A tryptophan, on a helix near the C-terminus, marks one side of the site on our target, a DUF7673 domain-containing protein. The rest of the site is made of other helices and short loops, one of them rich in glycine. The binder is an antibody Fv, with its heavy chain (HC) and light chain (LC) each numbered sequentially. All structures here are models, and the effects on binding are predicted from them, not measured.

Target: MNVVQIPRRAGTSGINDGQRAALERLITIAKGGSGQCERVADFLLAWWNGADCGRFDLTSLWGLEPHIAGDIVTVFGLISQLCSYPDRLGYEADFKDIIRVWRPHLAG

Starting Fv: VH: EVQLLESGGGLVQPGGSLRLSCAASGFTFSSYAMSWVRQAPGKGLEWVSAIIGSGSYTYYADSVKGRFTISRDNSKNTLYLQMNSLRAEDTAVYYCAKFTLREHYWGQGTLVTVSS VL: DIQMTQSPSSLSASVGDRVTITCRASQSISSVLNWYQQKPGKAPKLLIYAASRLQSGVPSRFSGSGSGTDFTLTISSLQPEDFATYYCQQAFDSFKYTFGQGTKVEIK

Predicted complex (target, then binder):
Amino acid sequence: MNVVQIPRRAGTSGINDGQRAALERLITIAKGGSGQCERVADFLLAWWNGADCGRFDLTSLWGLEPHIAGDIVTVFGLISQLCSYPDRLGYEADFKDIIRVWRPHLAG
Amino acid sequence: EVQLLESGGGLVQPGGSLRLSCAASGFTFSSYAMSWVRQAPGKGLEWVSAIIGSGSYTYYADSVKGRFTISRDNSKNTLYLQMNSLRAEDTAVYYCAKFTLREHYWGQGTLVTVSS
Amino acid sequence: DIQMTQSPSSLSASVGDRVTITCRASQSISSVLNWYQQKPGKAPKLLIYAASRLQSGVPSRFSGSGSGTDFTLTISSLQPEDFATYYCQQAFDSFKYTFGQGTKVEIK
């Protein structure tokens, strides 16, 4: 069975403004240097390439500010609705920047 | 290369207001959090405020909360610090900064003097 | 907020001496601590990130150690250009990057 492909911008009904805003907040947070920034990066990179970038420990949510943890929950819901990676949503350059910060051996 | 250029410092009386600006270049400004850090003459570094790339989450040191407002205009690649109800202890060089894990960029600083 | 306490506040040492500066956090910050060098009239320069990782371009005489609440910066053989003030900075608490009060190193 082939993986179902969802077109880029599977329509605004598939990604609402709140979901997009949450994702964009998490992307900017992931590029920071704090411990919370690392946990956010782990989450995003597990979506993009868990095999090479690693998995996300769910209890990491306990070490995040409530509104950042809430954004992760929102984006997790987005991931559950789409069969698309972040580069198909227009965020490839951002995710490469996150890799450069947190997985520099994979930058390249 | 990454460049950060602060402006807007000067002499102001206690209770007054100033707005600092930081012009950023050499990176995708809207994608990165930005910070203000200050240093009183002859004293140590004090983190003041931060804002995430989108502008929607802001953070303040307790010493400035309620008096200072951090903001950004991503269309102009500019970070701002609105300083109200200024006190003598706010006298410092104010640095604009971009912090990631390994890349820490600082501006040259702009001097704010609060005195009668 | 997390408080960072440095010791000593100042010291004098000779070229070639081993110098040790300590930093204590008011709560555990894991290994999410940075060390900076600041020379008079200059912006701070990052030396060590993640407690022990040497920044690119920083001489190998600088090293950092510690985790939890107690951290150490060591200069193995002090050089004339190491006259500066040194700061620790926690980066554990989101974007609230609090600094220690500084340690001034004077060369005899």
């Amino acid at each position: 069975m082939n993986v179902v492909q969802i077109p880029r911008r599977a329509g605004t009904s598939g990604i609402n403004d709140g979901q997009r805003a949450a994702l964009e907040r998490l992307i900017t947070i992931a590029k920071g240097g704090s411990g919370q920034c690392e946990r956010v990066a782990d989450f995003l990179l597990a979506w993009w390439n868990g095999a090479d970038c690693g998995r996300f420990d769910l209890t990491s949510l306990w070490g995040l500010e409530p509104h950042i943890a809430g954004d992760i929950v929102t984006v997790f819901g987005l991931i559950s609705q789409l069969c698309s990676y972040p580069d198909r949503l227009g965020y490839e350059a951002d995710f490469k920047d996150i890799i450069r910060v947190w997985r520099p051996h994979l930058a390249g | 290369e990454v460049q950060l250029l602060e402006s807007g410092g000067g002499l102001v009386q206690p209770g007054g207001s100033l707005r600092l600006s930081c012009a950023a270049s050499g990176f995708t400004f809207s994608s990165y959090a930005m910070s203000w850090v200050r240093q009183a003459p002859g004293k140590g570094l004090e983190w003041v405020s931060a804002i995430i790339g989108s502008g929607s989450y802001t953070y303040y040191a307790d010493s400035v909360k309620g008096r200072f407002t951090i903001s950004r205009d991503n269309s102009k690649n500019t970070l701002y610090l609105q300083m109200n109800s200024l006190r003598a202890e706010d006298t410092a060089v104010y640095y604009c900064a971009k912090f990631t894990l390994r890349e820490h960029y600082w501006g040259q600083g702009t001097l704010v003097t609060v005195s009668s | 907020d997390i408080q960072m306490t440095q010791s000593p506040s100042s010291l004098s040492a000779s070229v070639g001496d081993r110098v040790t500066i300590t930093c204590r956090a008011s709560q555990s910050i894991s290994s999410v601590l940075n060390w900076y060098q600041q020379k008079p009239g200059k912006a701070p320069k990052l030396l060590i990130y993640a407690a022990s990782r040497l920044q690119s371009g920083v001489p190998s005489r600088f090293s950092g150690s510690g985790s939890g609440t107690d951290f150490t910066l060591t200069i193995s053989s002090l050089q004339p250009e190491d006259f500066a003030t040194y700061y620790c900075q926690q980066a554990f608490d989101s974007f609230k990057y609090t600094f220690g009060q500084g340690t001034k190193v004077e060369i005899k």

At the start, CDR-H2 lies against the target helix carrying R25 and T28, CDR-H3 reaches the tryptophan, target W102, and CDR-L3 follows the target from S34 to C37. Each variant is built on the current lead, initially this design.

The first variant, LC A91Q, moves predicted binding downward. The alanine, in CDR-L3, makes a main-chain hydrogen bond with the backbone of target G35. The glutamine variant cannot be placed reliably, so we can only infer that a polar amide suits this spot poorly.

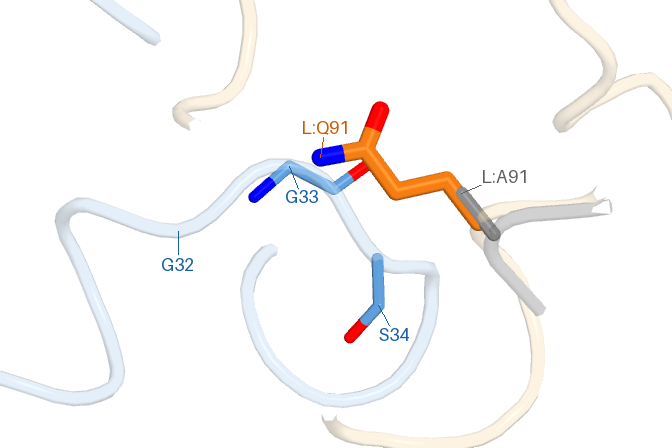
LC A91Q overlaid on the earlier pose, with the old side chain gray, the new one orange and target G32, G33 and S34 blue. In every panel, a dashed line is a polar contact in that particular model; a bond that most other predictions lack is treated as absent in the text.

Combining HC Y57D, HC L101I and LC S94Q renders the Fv a weaker predicted binder. HC Y57 hydrogen-bonds to target R25 and D71 and lies against R25, I29 and H67, a span aspartate could hardly cover. HC L101 rests on target W102, while LC S94 engages target S34, Q36 and E65. No dependable pose emerges, and the blame cannot be divided.

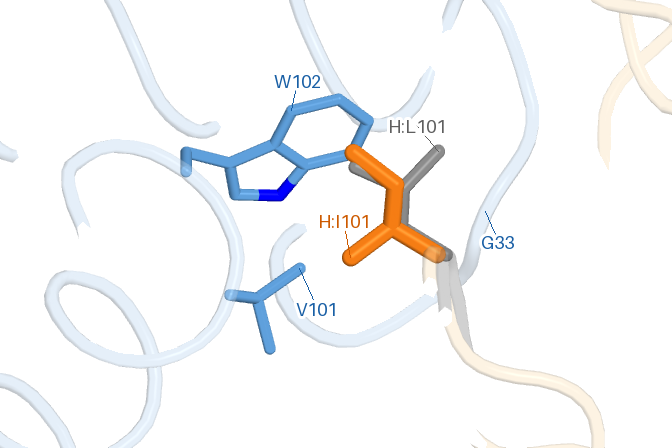
HC L101I superposed on the earlier pose, beside target G33, V101 and W102.

For HC R102I, computed binding is about steady. The CDR-H3 arginine hydrogen-bonds to the backbone of target R100 and V101 and leans on V101 and P104, whereas isoleucine only grazes R100. Those bonds apparently add little net benefit, perhaps because water competes for them. The current lead keeps its arginine.

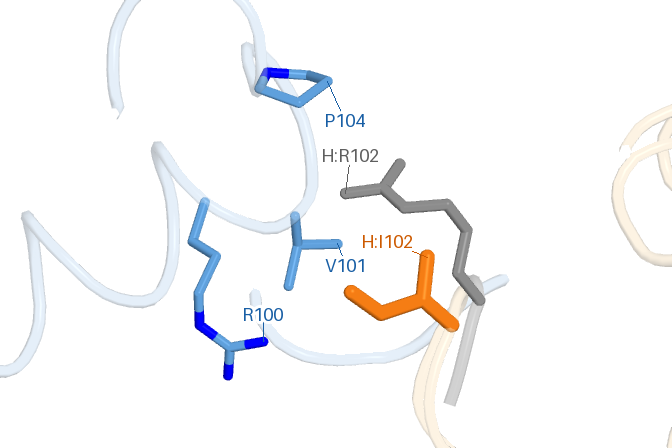
HC R102I with target R100, V101 and P104.

With HC Y59R, predicted affinity is diminished versus the current lead. This CDR-H2 tyrosine both lies against target E65 and hydrogen-bonds to it. Arginine looks a natural partner for glutamate, but the variant has no convincing pose, suggesting that the ring's fit matters more than opposite charge.

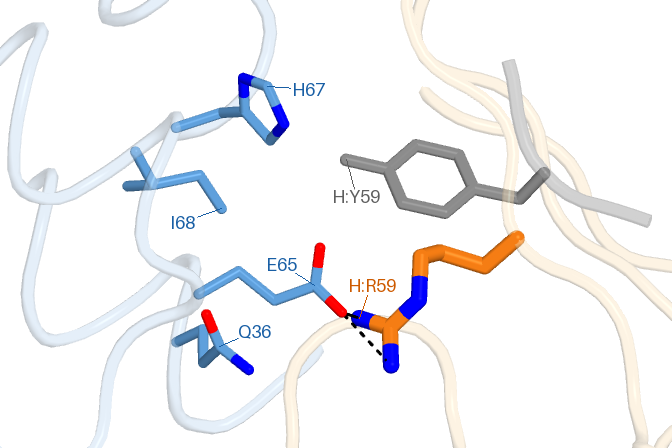
HC Y59R with target Q36, E65, H67 and I68.

Together, HC Y59F, LC S94D and LC Y97L send modelled binding down. Phenylalanine lacks the hydroxyl that bonds to target E65, and aspartate would put a negative charge near that same glutamate. LC Y97 only brushes target G33 and S34. Trouble at E65 is plausible, but the pose is uncertain and no substitution is isolated.

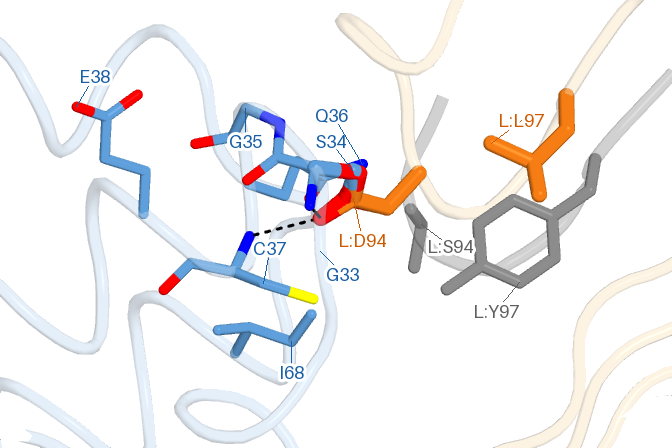
LC S94D and Y97L with target G33 through E38 and I68.

HC G53E makes the Fv less potent at binding in the prediction. The glycine's backbone hydrogen-bonds to target T28, bringing CDR-H2 close to the helix. There may be no room for a glutamate, though we have no trustworthy pose to confirm it.

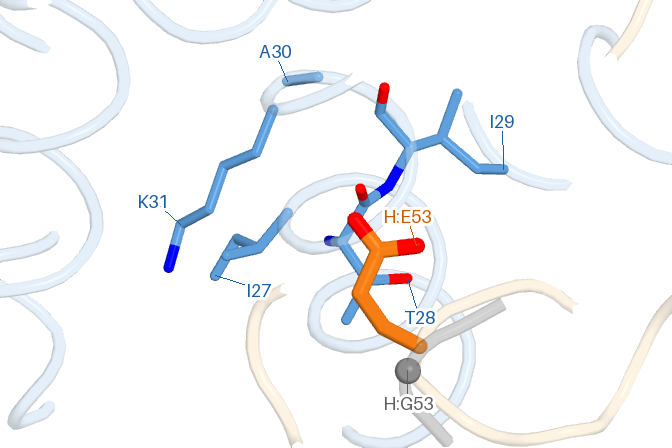
HC G53E laid onto the earlier pose, beside target I27 through K31.

For HC L101I with LC F92Y and Y97H, expected binding is lower. The two original LC aromatics only skim the target between G33 and Q36, while the leucine sits against target W102. A beta-branched side chain might fit the indole less well, but the variant's placement is unresolved and any of the three could be responsible.

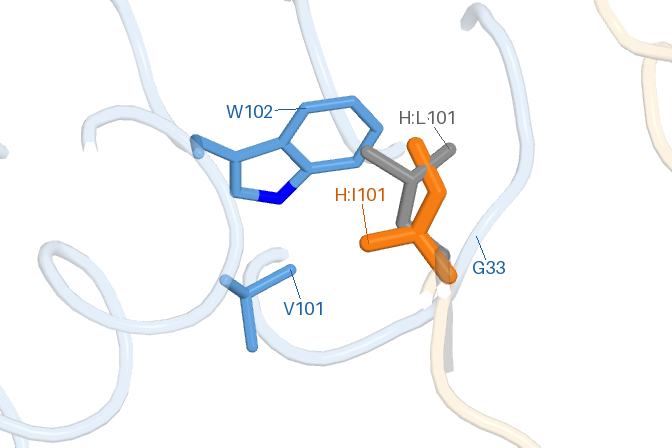
HC L101I with target G33, V101 and W102.

The combination of HC S30N, HC Y59H and LC Y97W leaves predicted affinity below the current lead's. HC S30 is a marginal neighbour of target T28, as LC Y97 is of target G33 and S34. Losing the tyrosine at target E65 is therefore the obvious suspect, but without a reliable pose it remains a suspicion.

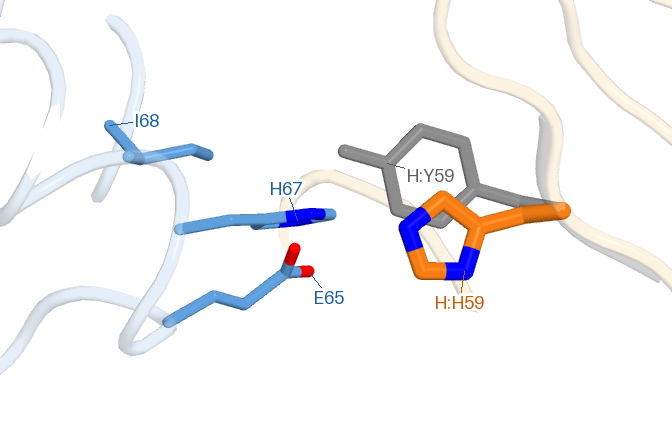
HC Y59H overlaid on the earlier pose, near target E65, H67 and I68.

With HC I52N, the predicted direction for binding is downward. The CDR-H2 isoleucine nestles against target R25, and the asparagine variant finds no settled pose. Arginine has a long aliphatic stem, which probably prefers a hydrocarbon neighbour to an amide.

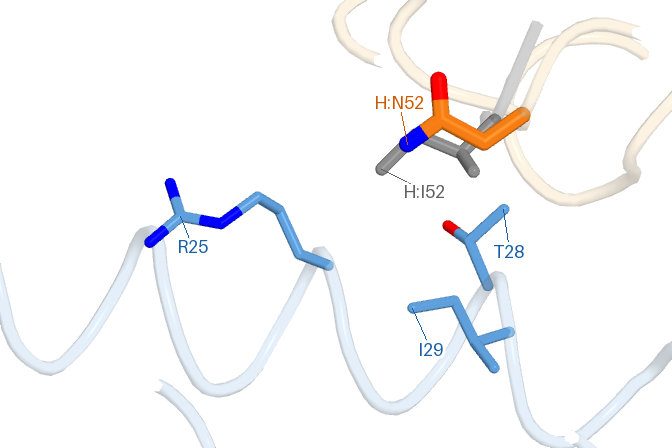
HC I52N with target R25, T28 and I29.

HC S54Y renders the Fv a stronger predicted binder. The serine, also in CDR-H2, hardly reaches target R25 and T28. Tyrosine extends to lie against target E24, and HC I52 now contacts target T28 as well. The ring seems to cover helix surface that serine leaves open. This becomes the current lead.

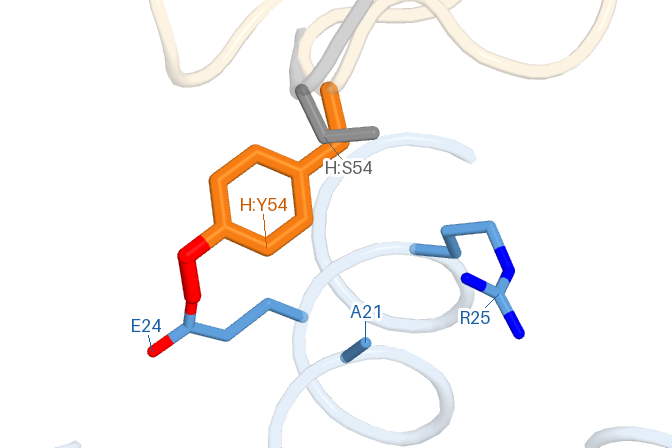
HC S54Y with target A21, E24 and R25.

For HC S31E, HC Y54S and LC A91G together, computed binding is far lower, and the pose is undetermined. The reversion removes the ring from target E24. HC S31 sits loosely by target K31 and D94, a mixed welcome for glutamate, and glycine could loosen the LC backbone that bonds to target G35. Their separate costs are unknown.

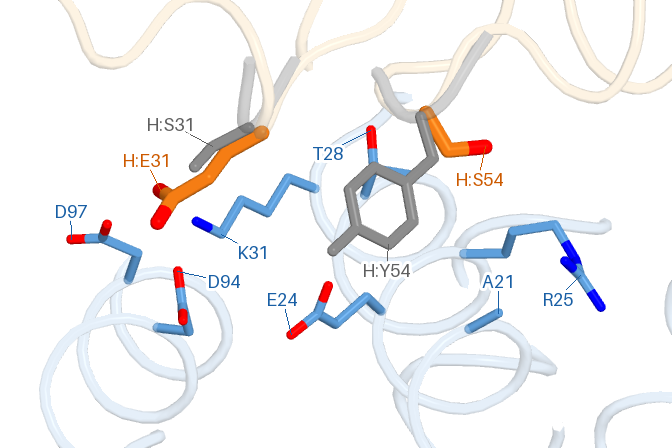
HC Y54S and S31E on the earlier pose, with target A21, E24, R25, T28, K31, D94 and D97.

LC V32I roughly retains the predicted affinity of the current lead. There, the CDR-L1 valine only brushes target G33 and G35, while the larger isoleucine settles against target S34. The extra contact seems too modest to matter alone, and valine stays.

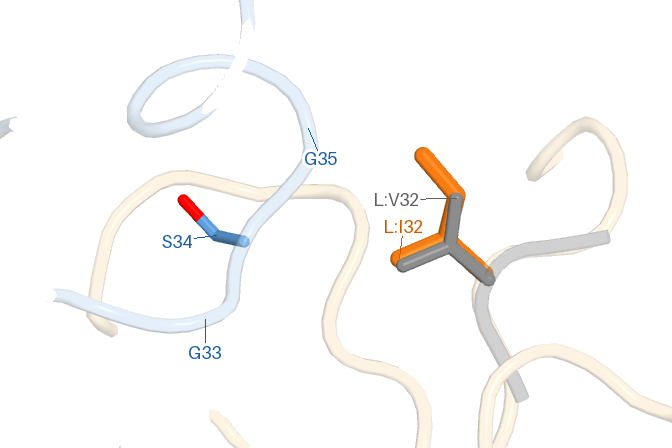
LC V32I with target G33, S34 and G35.

LC S94A shifts modelled binding upward. Alanine gives up the hydrogen bond to target E65, keeps its backbone bond to target S34 and rests against target Q36. Nearby, LC V32 closes onto target S34 and G35, and the LC D93 backbone gains a bond to S34. A small nonpolar residue may let CDR-L3 seat more snugly, outweighing the lost hydroxyl. The substitution is carried forward.

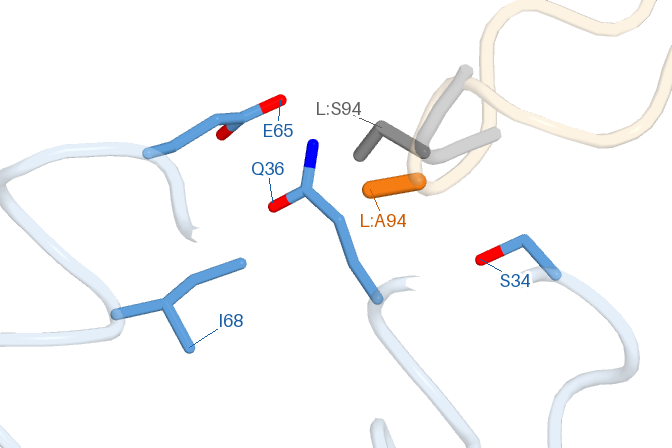
LC S94A with target S34, Q36, E65 and I68.

HC Y57N with LC F92Y and Y97R makes for a far weaker predicted binder, with no credible pose. HC Y57 ties together target R25, I29, H67 and D71, including a bond to the H67 backbone, whereas the two LC residues make only glancing contacts. Both variants that shorten this tyrosine fare worse, which suggests it matters, although neither tests it alone.

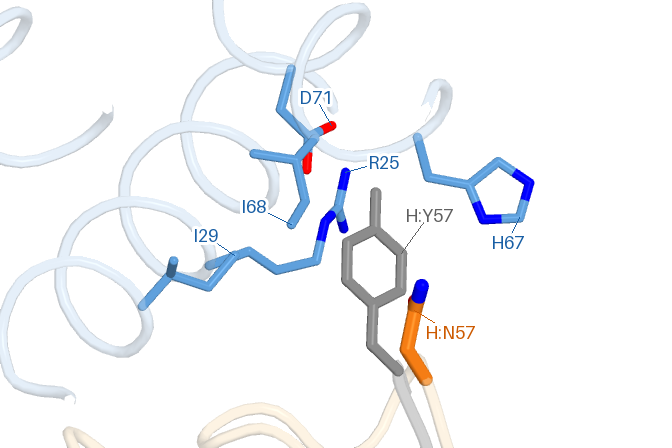
HC Y57N superposed on the earlier pose, among target R25, I29, H67, I68 and D71.

For LC V32I, A91L and F92I together, predicted binding is higher. LC L91 trades the backbone bond with target G35 for packing against target G33 and S34. LC I32 stays on target S34 but leaves G35, and LC I92 merely grazes target Q36. LC F95 gains target G32, and the LC A94 backbone bonds to target E65, although LC D93 now brings a like charge near that glutamate. Better nonpolar coverage of the glycine-rich loop is a reasonable reading, and would explain why leucine is accommodated where glutamine is not. V32I alone was neutral on an earlier lead, and the other two are not separated. All three are kept.

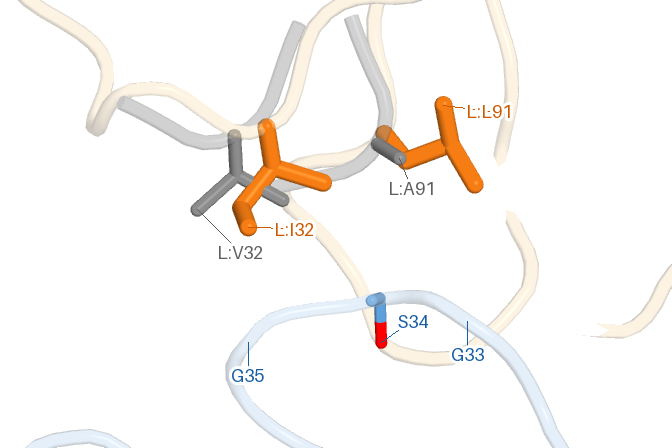
LC V32I and A91L with target G33, S34 and G35.

That variant is the best overall, carrying HC S54Y and LC V32I, A91L, F92I and S94A. Its predicted binding is far better than the starting design's, with moderate confidence in the modelled interface.

Final Fv: VH: EVQLLESGGGLVQPGGSLRLSCAASGFTFSSYAMSWVRQAPGKGLEWVSAIIGYGSYTYYADSVKGRFTISRDNSKNTLYLQMNSLRAEDTAVYYCAKFTLREHYWGQGTLVTVSS VL: DIQMTQSPSSLSASVGDRVTITCRASQSISSILNWYQQKPGKAPKLLIYAASRLQSGVPSRFSGSGSGTDFTLTISSLQPEDFATYYCQQLIDAFKYTFGQGTKVEIK

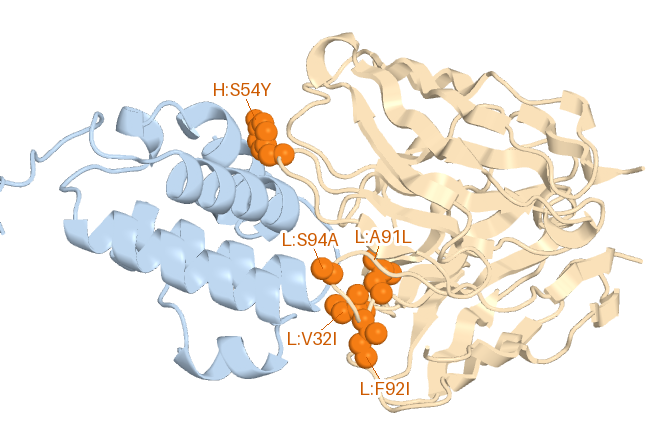
The final complex, with the target pale blue, the Fv pale orange and the substituted side chains as orange spheres.

For this target, the predictions favor a CDR-H2 that presents rings and hydrocarbon: HC Y57 between target R25, H67 and D71, HC Y59 on target E65, HC Y54 on target E24 and HC I52 on target R25 and T28, with glycine at HC 53 allowing a close approach. In the final model, HC S31 and Y32 engage target K31, and HC L101 covers target W102, while HC 102 tolerates isoleucine. Along target G32 to C37, the preference is for nonpolar side chains, with a small alanine at LC 94, LC F95 retained, and the aliphatic set at LC 32, 91 and 92 supported as a group. The predictions argue against asparagine at HC 52, glutamate at HC 53, arginine at HC 59 and glutamine at LC 91, and, less directly, against short polar replacements for HC Y57.